# Minibinder variants against a mycobacterial TetR family regulator

The binder covers a largely helical surface of a TetR family transcriptional regulator from Mycobacteriaceae, where nonpolar patches lie among charged side chains and adjoining loops. It is a three-helix minibinder of 63 residues. All complexes described here are computed, and the binding outcomes drawn from them are predictions rather than measurements.

Target: MARSDSAGSSGGNSRLSVQDWVQAGFRILAADGLKALTIDRLCKRLGVTKGSFYWHFTDMKAYRSALVDTWAAVRDADRGDFDALSGLPPRERLSHMMTALVGPSHWMLERAMREWARSEDAVAAAVRSSDQRVLAAVRQAFVDDGFDKEEADMRANATFAAGIGVLHLAGVRSSSRAAGWREQFLDVMLRH

Starting binder: MSDLSPDEDDELDAFLNSPRFMRKFNKAALAVVERHARQGGGVNPEARERLARNVRADEAAHA

Predicted structure:
Amino acid sequence: MARSDSAGSSGGNSRLSVQDWVQAGFRILAADGLKALTIDRLCKRLGVTKGSFYWHFTDMKAYRSALVDTWAAVRDADRGDFDALSGLPPRERLSHMMTALVGPSHWMLERAMREWARSEDAVAAAVRSSDQRVLAAVRQAFVDDGFDKEEADMRANATFAAGIGVLHLAGVRSSSRAAGWREQFLDVMLRH
Amino acid sequence: MSDLSPDEDDELDAFLNSPRFMRKFNKAALAVVERHARQGGGVNPEARERLARNVRADEAAHA
């Protein structure tokens, strides 16, 4: 029987998986933008030939669909984590949700996907679907803190819009002041 | 061209290789791959099976 892959048995230089290609794509998108996402750049990053790409994907359209679907599913899994927080105080839920969107390390891919959405309807739809689910959770946190439904909706929209806006304010999102800014912002948004 | 500083570049790599991200990513990627395979899409069956085994191993380790 083939030995465990943890010791490099069964061949060592095993073929790439779809996972490898998609992860490389996320890296290129987040660091260099959509225009850099090409078969040549992917193959160079992964140290393989174009034949390897076509072994997994019919074309770049199929590959891009796999990227978008994978990102959307990762975001959906993050939303499931939010359900586990439903017993916490509203402020803690809001802080967690904002960190998941624009916290350290997350903002680079988030910004890249939103930029891609500007040029492709399928990506825009995935971003909107993810946003709707986050916005609903944010709104519920304000309702749970005692705001009526109309006020909670306004505050939730403002909070979410501020989070999205931070993706474009380099000095704010990338510094230790960004963490303090977010908590002061929540102090304001939760003030009755 | 990348506008990321060296520190931001390192943070991106650390995030995309982190166990927490990889666990969610692998499960998400498997769901996508299985859908494409059922539709006759451009997915290698051997690569799909390997990913499925990795996802099960990840879930068992974190159950």

Each variant makes one mutation in the incumbent, the best binder so far, and is compared with it. A mutation is carried forward only if predicted affinity rises.

1. F21→L replaces a ring in the binder's second helix that rests against target F26. Predicted affinity falls. The variant cannot be placed reliably on the target, so its contacts are unknown, but leucine may be a poor substitute for an aromatic pairing.

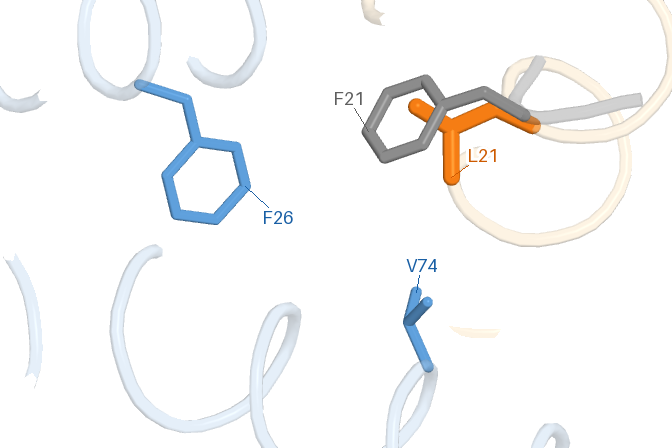
F21→L near target F26 and V74, with the old side chain gray, the new one orange and target residues blue. These views use one predicted model apiece and draw its polar contacts as dashes; a bond that most other predictions lack is treated as absent in the text.

2. F15→H alters a first-helix residue lying against target S105 and H106. Predicted affinity is about level, and F15 stays. Histidine keeps both contacts, suggesting that a more polar ring can serve here. Elsewhere, binder H36 gains a hydrogen bond to the backbone of target H56, while binder N17 loses its bond to target Q23.

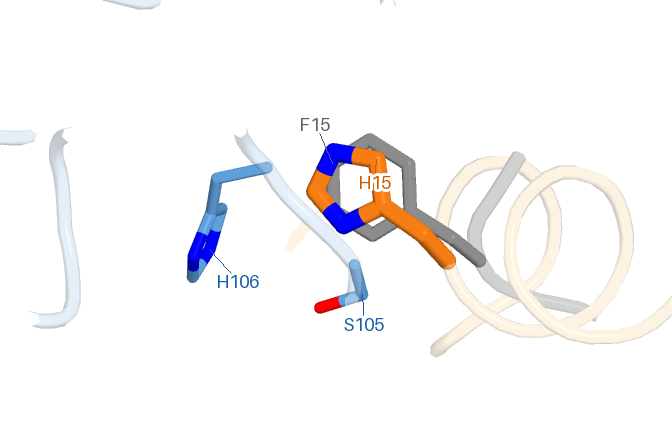
F15→H beside target S105 and H106.

3. L4→Y changes a leucine in the binder's opening loop that nestles against target A31 and M108. The result is a fall in predicted affinity. No dependable pose emerges; the larger, more rigid side chain may not fit this nonpolar spot.

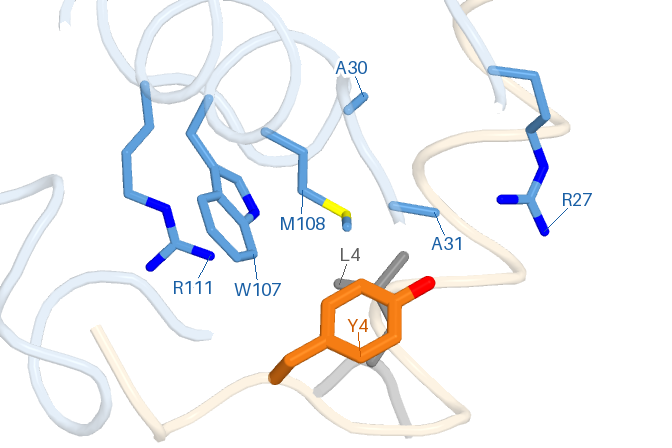
L4→Y among target A30, A31, W107 and M108.

4. N26→Y removes a second-helix amide that hydrogen-bonds to target Q19. Predicted affinity drops below the incumbent's. The modelled complex is too uncertain to read, though a bulky ring plausibly cannot reproduce that short polar link.

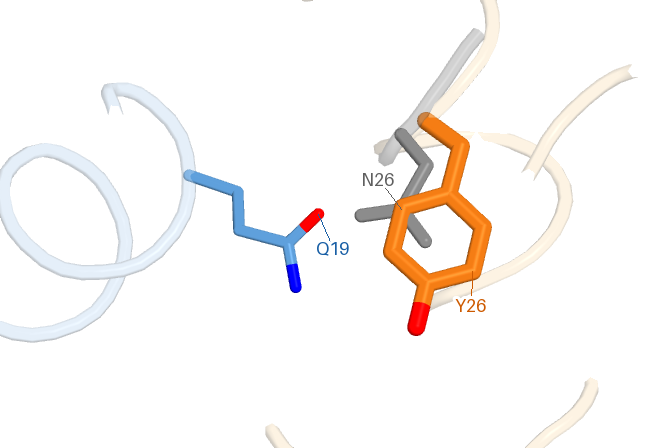
N26→Y next to target Q19.

5. G42→V adds a side chain in the loop between the binder's second and third helices, where glycine only grazes target H56, F57 and T58. Predicted affinity falls. Valine finds no lasting contact, and its branching may restrict a backbone shape that glycine permits.

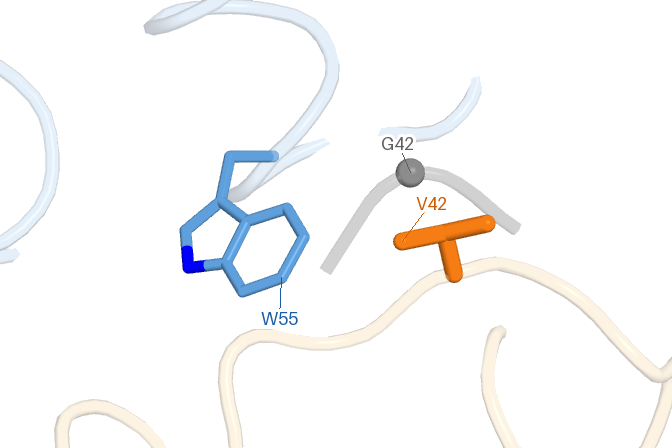
G42→V near target W55, with the old binder laid onto the new pose.

6. R50→T shortens a third-helix residue that hydrogen-bonds to the backbone of target R15. This lowers predicted affinity. Threonine has no consistent partner on the target, probably because it cannot reach that loop.

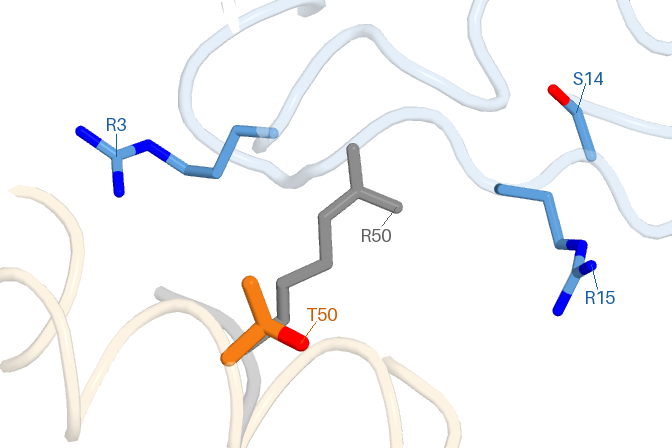
R50→T with target R3, S14 and R15.

7. M22→Y replaces a flexible second-helix side chain lying against target Q19. Predicted affinity declines. The binder's placement becomes uncertain, so contacts cannot explain the result.

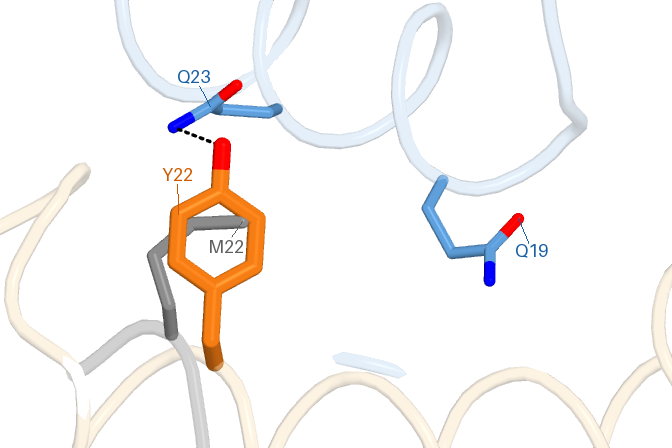
M22→Y beside target Q19 and Q23.

8. F21→Y adds a hydroxyl to the binder ring that meets target F26. Predicted affinity is essentially unchanged, so F21 remains. Tyrosine only brushes target F26 and V74, and binder L16 loses target F26, while binder H36 picks up target S65 and D69. Since tyrosine is tolerated and leucine is not, a ring may matter here, although the contacts gained elsewhere could be compensating.

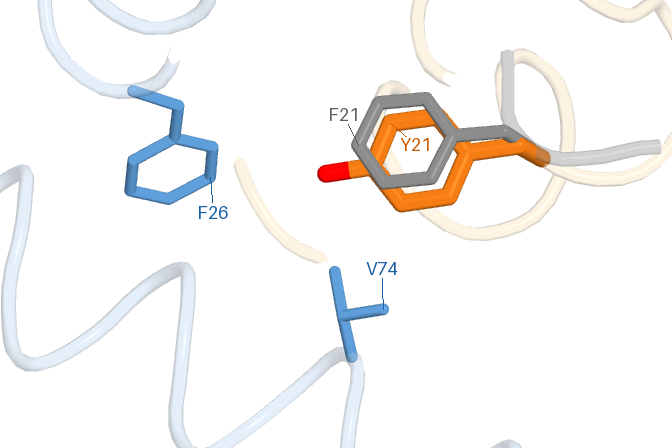
F21→Y near target F26 and V74.

9. N44→V makes a binder loop residue that touches target W55 nonpolar. Predicted affinity rises, and the variant becomes the incumbent. Valine lies against target W55, H56 and F57, and its backbone hydrogen-bonds to that of H56. Binder G42 forms a similar bond with target T58, and binder H36 engages target S65 and D69, though binder V32 and V33 lose target A66 and V18, respectively. A nonpolar side chain probably suits this aromatic patch and helps the two backbones pair.

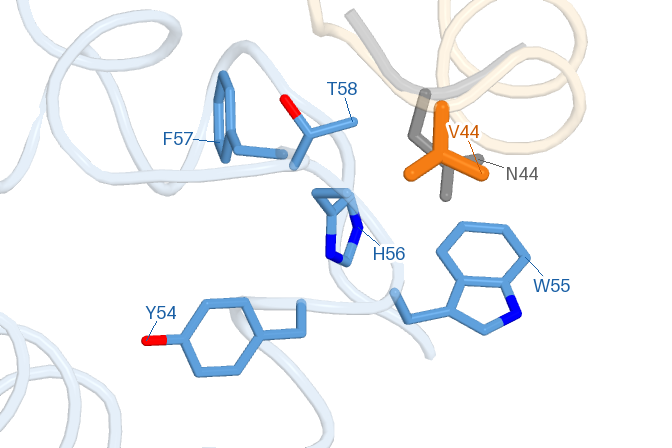
N44→V against target W55, H56, F57 and T58, with the old binder laid onto the new pose.

10. E8→Q neutralizes a first-helix glutamate resting on target W107. Against the new incumbent, predicted affinity falls. Glutamine makes only glancing contact with target W107 and M108, and distant binder R50 loses its hold on target L16 and S17. The charge may help position this helix, although no salt bridge accounts for it.

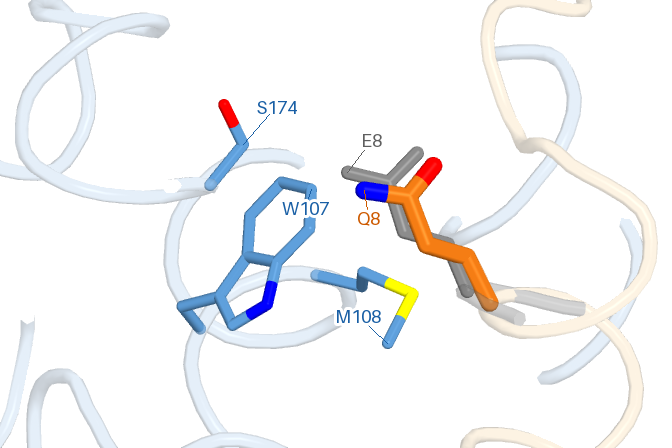
E8→Q beside target W107 and M108.

11. D3→L swaps an acid near the binder's N terminus that just skims target A31 and D32. Predicted affinity falls sharply. Leucine sits against both residues and forms a backbone hydrogen bond with target A31, so the local contacts do not explain the drop. In the third helix, binder R50 loses target S17 and binder L51 loses target Q19, hinting that a closer fit at one end may cost the other.

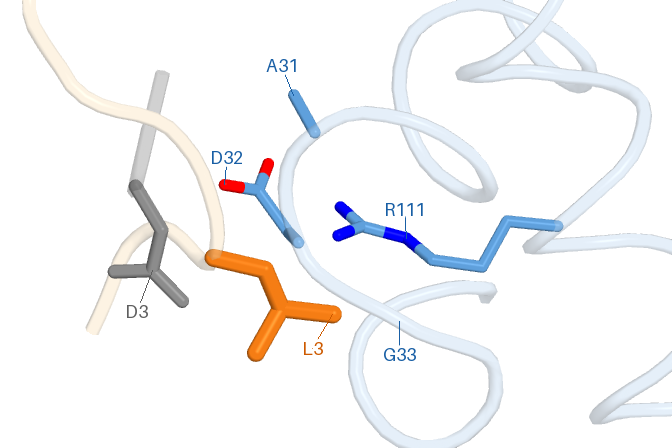
D3→L near target A31, D32 and G33.

12. R50→Q changes the binder arginine, which now hydrogen-bonds to the backbone of target L16 and lies along target S17 and W55. Predicted affinity goes down. Glutamine holds no stable contact, and nearby binder A47 and L51 lose target W55 and V18, respectively. Together with the threonine result, this suggests that polarity cannot replace arginine's reach or charged tip.

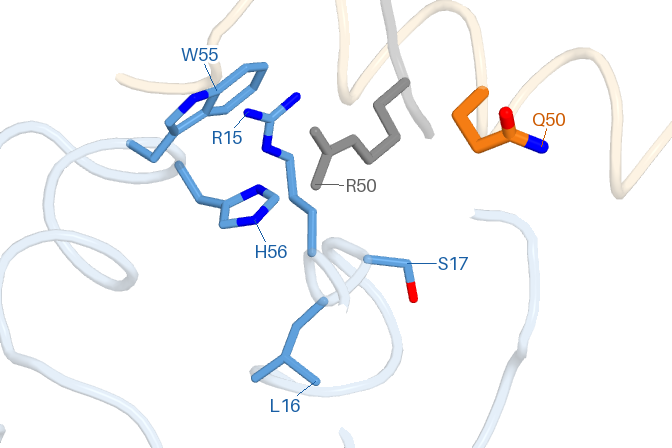
R50→Q among target R15, L16, S17 and W55.

13. V44→R puts a long, charged side chain where binder valine contacts target W55, H56 and F57. Predicted affinity rises, and R44 is carried forward. Arginine gives up target F57 but keeps W55, H56 and the backbone pairing, and adds a hydrogen bond to the backbone of target Y54. Its long stem may cover the aromatic surface better than valine does.

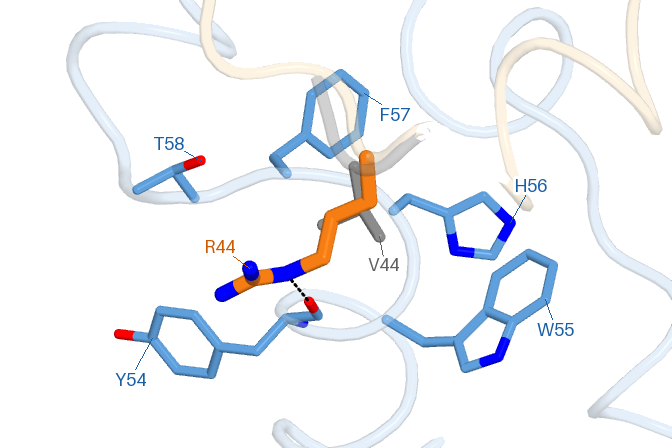
V44→R alongside target Y54, W55, H56 and F57.

14. A29→V enlarges a second-helix alanine that scarcely reaches target T70. A rise in predicted affinity makes this the incumbent. Valine meets both target V18 and T70, probably filling space that alanine leaves open. The gain comes even though binder R50 now sits close to the like-charged target R15.

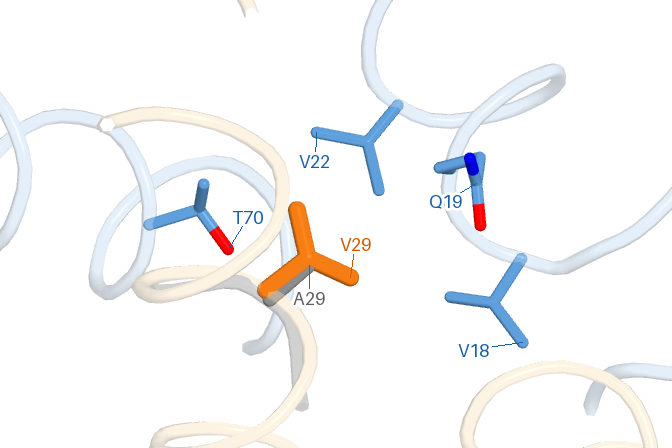
A29→V among target V18, Q19, V22 and T70.

15. F25→Y adds a hydroxyl to a second-helix ring surrounded by target Q19, V22, Q23, F26 and T70. Predicted affinity falls. Of these, tyrosine retains only F26 and T70, and binder F21 loses target V74. This enclosed site seems to lack room for the hydroxyl that binder position 21 accepts.

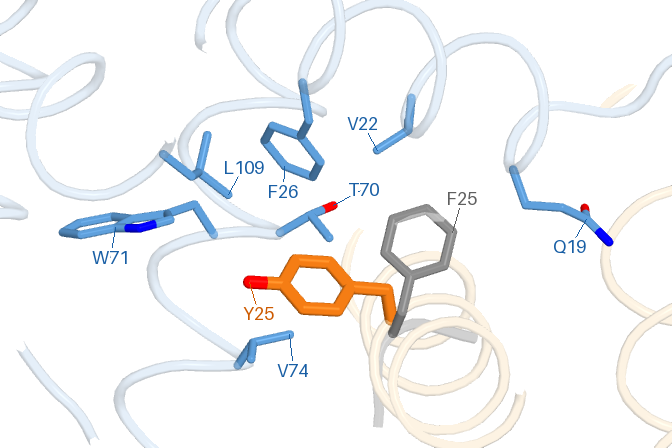
F25→Y among target Q19, V22, F26, T70 and V74.

16. R44→M removes the charge from the binder residue that lies on target W55 and H56 and pairs with the H56 backbone. Predicted affinity holds about steady, and R44 is kept. Methionine preserves those interactions and adds target F57, while binder V29 loses target V18. Arginine's advantage over valine therefore probably owes more to length than to charge.

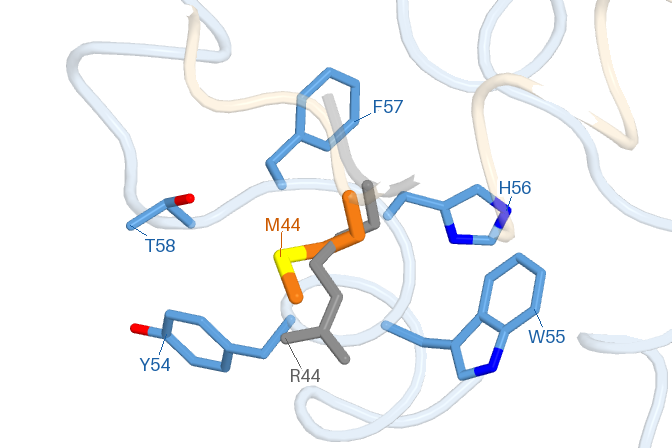
R44→M against target W55, H56 and F57.

17. V43→K introduces a charge where the binder loop leans on target F57. A steep fall in predicted affinity follows. Lysine finds no stable partner, and the binder shifts. Binder G42 and R44 lose their backbone bonds to target T58 and H56, and R44 also leaves target W55. New second-helix contacts do not make up for this, suggesting that valine anchors the loop.

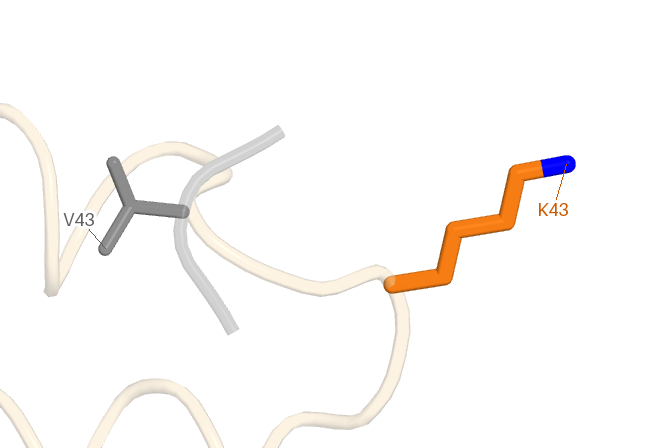
V43→K, with the old binder laid onto the new pose and no target residue close enough to draw.

18. L12→D places an acid in the first helix, where leucine sits among target R27, A30, A31 and M108. Predicted affinity falls. Aspartate merely grazes target P104 and forms no salt bridge with target R27. Binder L4 loses target A31 and M108, and binder E8 loses target W107, so a charge in this mostly nonpolar patch seems to loosen the whole N-terminal end.

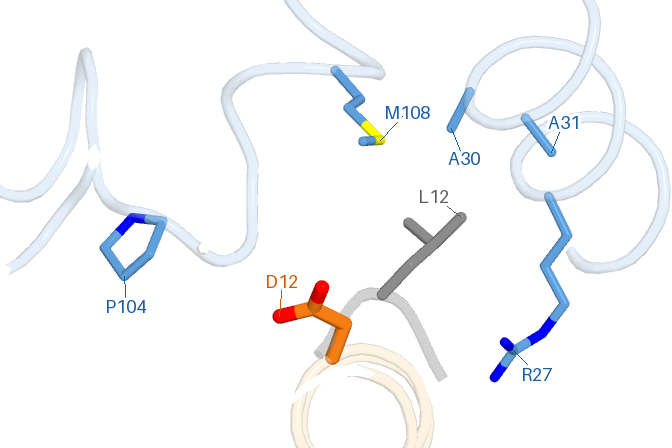
L12→D among target R27, A30, A31, P104 and M108.

The best design is variant 14, which differs from the start by A29→V + N44→R. Its predicted affinity is far above that of the starting binder, and its interface is modelled with confidence.

Final binder: MSDLSPDEDDELDAFLNSPRFMRKFNKAVLAVVERHARQGGGVRPEARERLARNVRADEAAHA

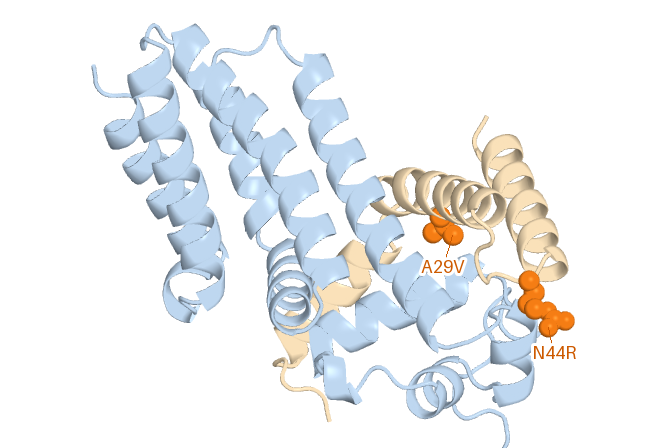
The final complex, with the target pale blue, the binder pale orange and the side chains of A29→V + N44→R as orange spheres.

## What this target wants from a binder

The predictions favor closely fitted nonpolar side chains along the binder's helices. L12, with nearby L4, covers target A31 and M108. Binder position 25 prefers phenylalanine between target V22, F26 and T70, position 21 prefers an aromatic ring, and position 29 does better with valine than alanine against target V18 and T70. Binder position 15 accepts phenylalanine or histidine.

At the target's W55 to T58 segment, the predictions favor a binder loop that pairs backbone to backbone, with glycine at 42, valine at 43 and a long side chain such as arginine or methionine at 44.

Among the binder's polar residues, E8, N26 and R50 each fare better than the replacements tried. The modelled salt bridges, from binder D9 and D13 to target R27, binder K24 to target D78 and D81, and binder R35 to target D69, are present at both start and finish but are untested by mutation.

The predictions disfavor tyrosine at binder positions 4, 22, 25 and 26, aspartate at 12, lysine at 43 and shorter polar residues at 50. They also disfavor leucine at 3, where closer local contact comes with much lower predicted affinity.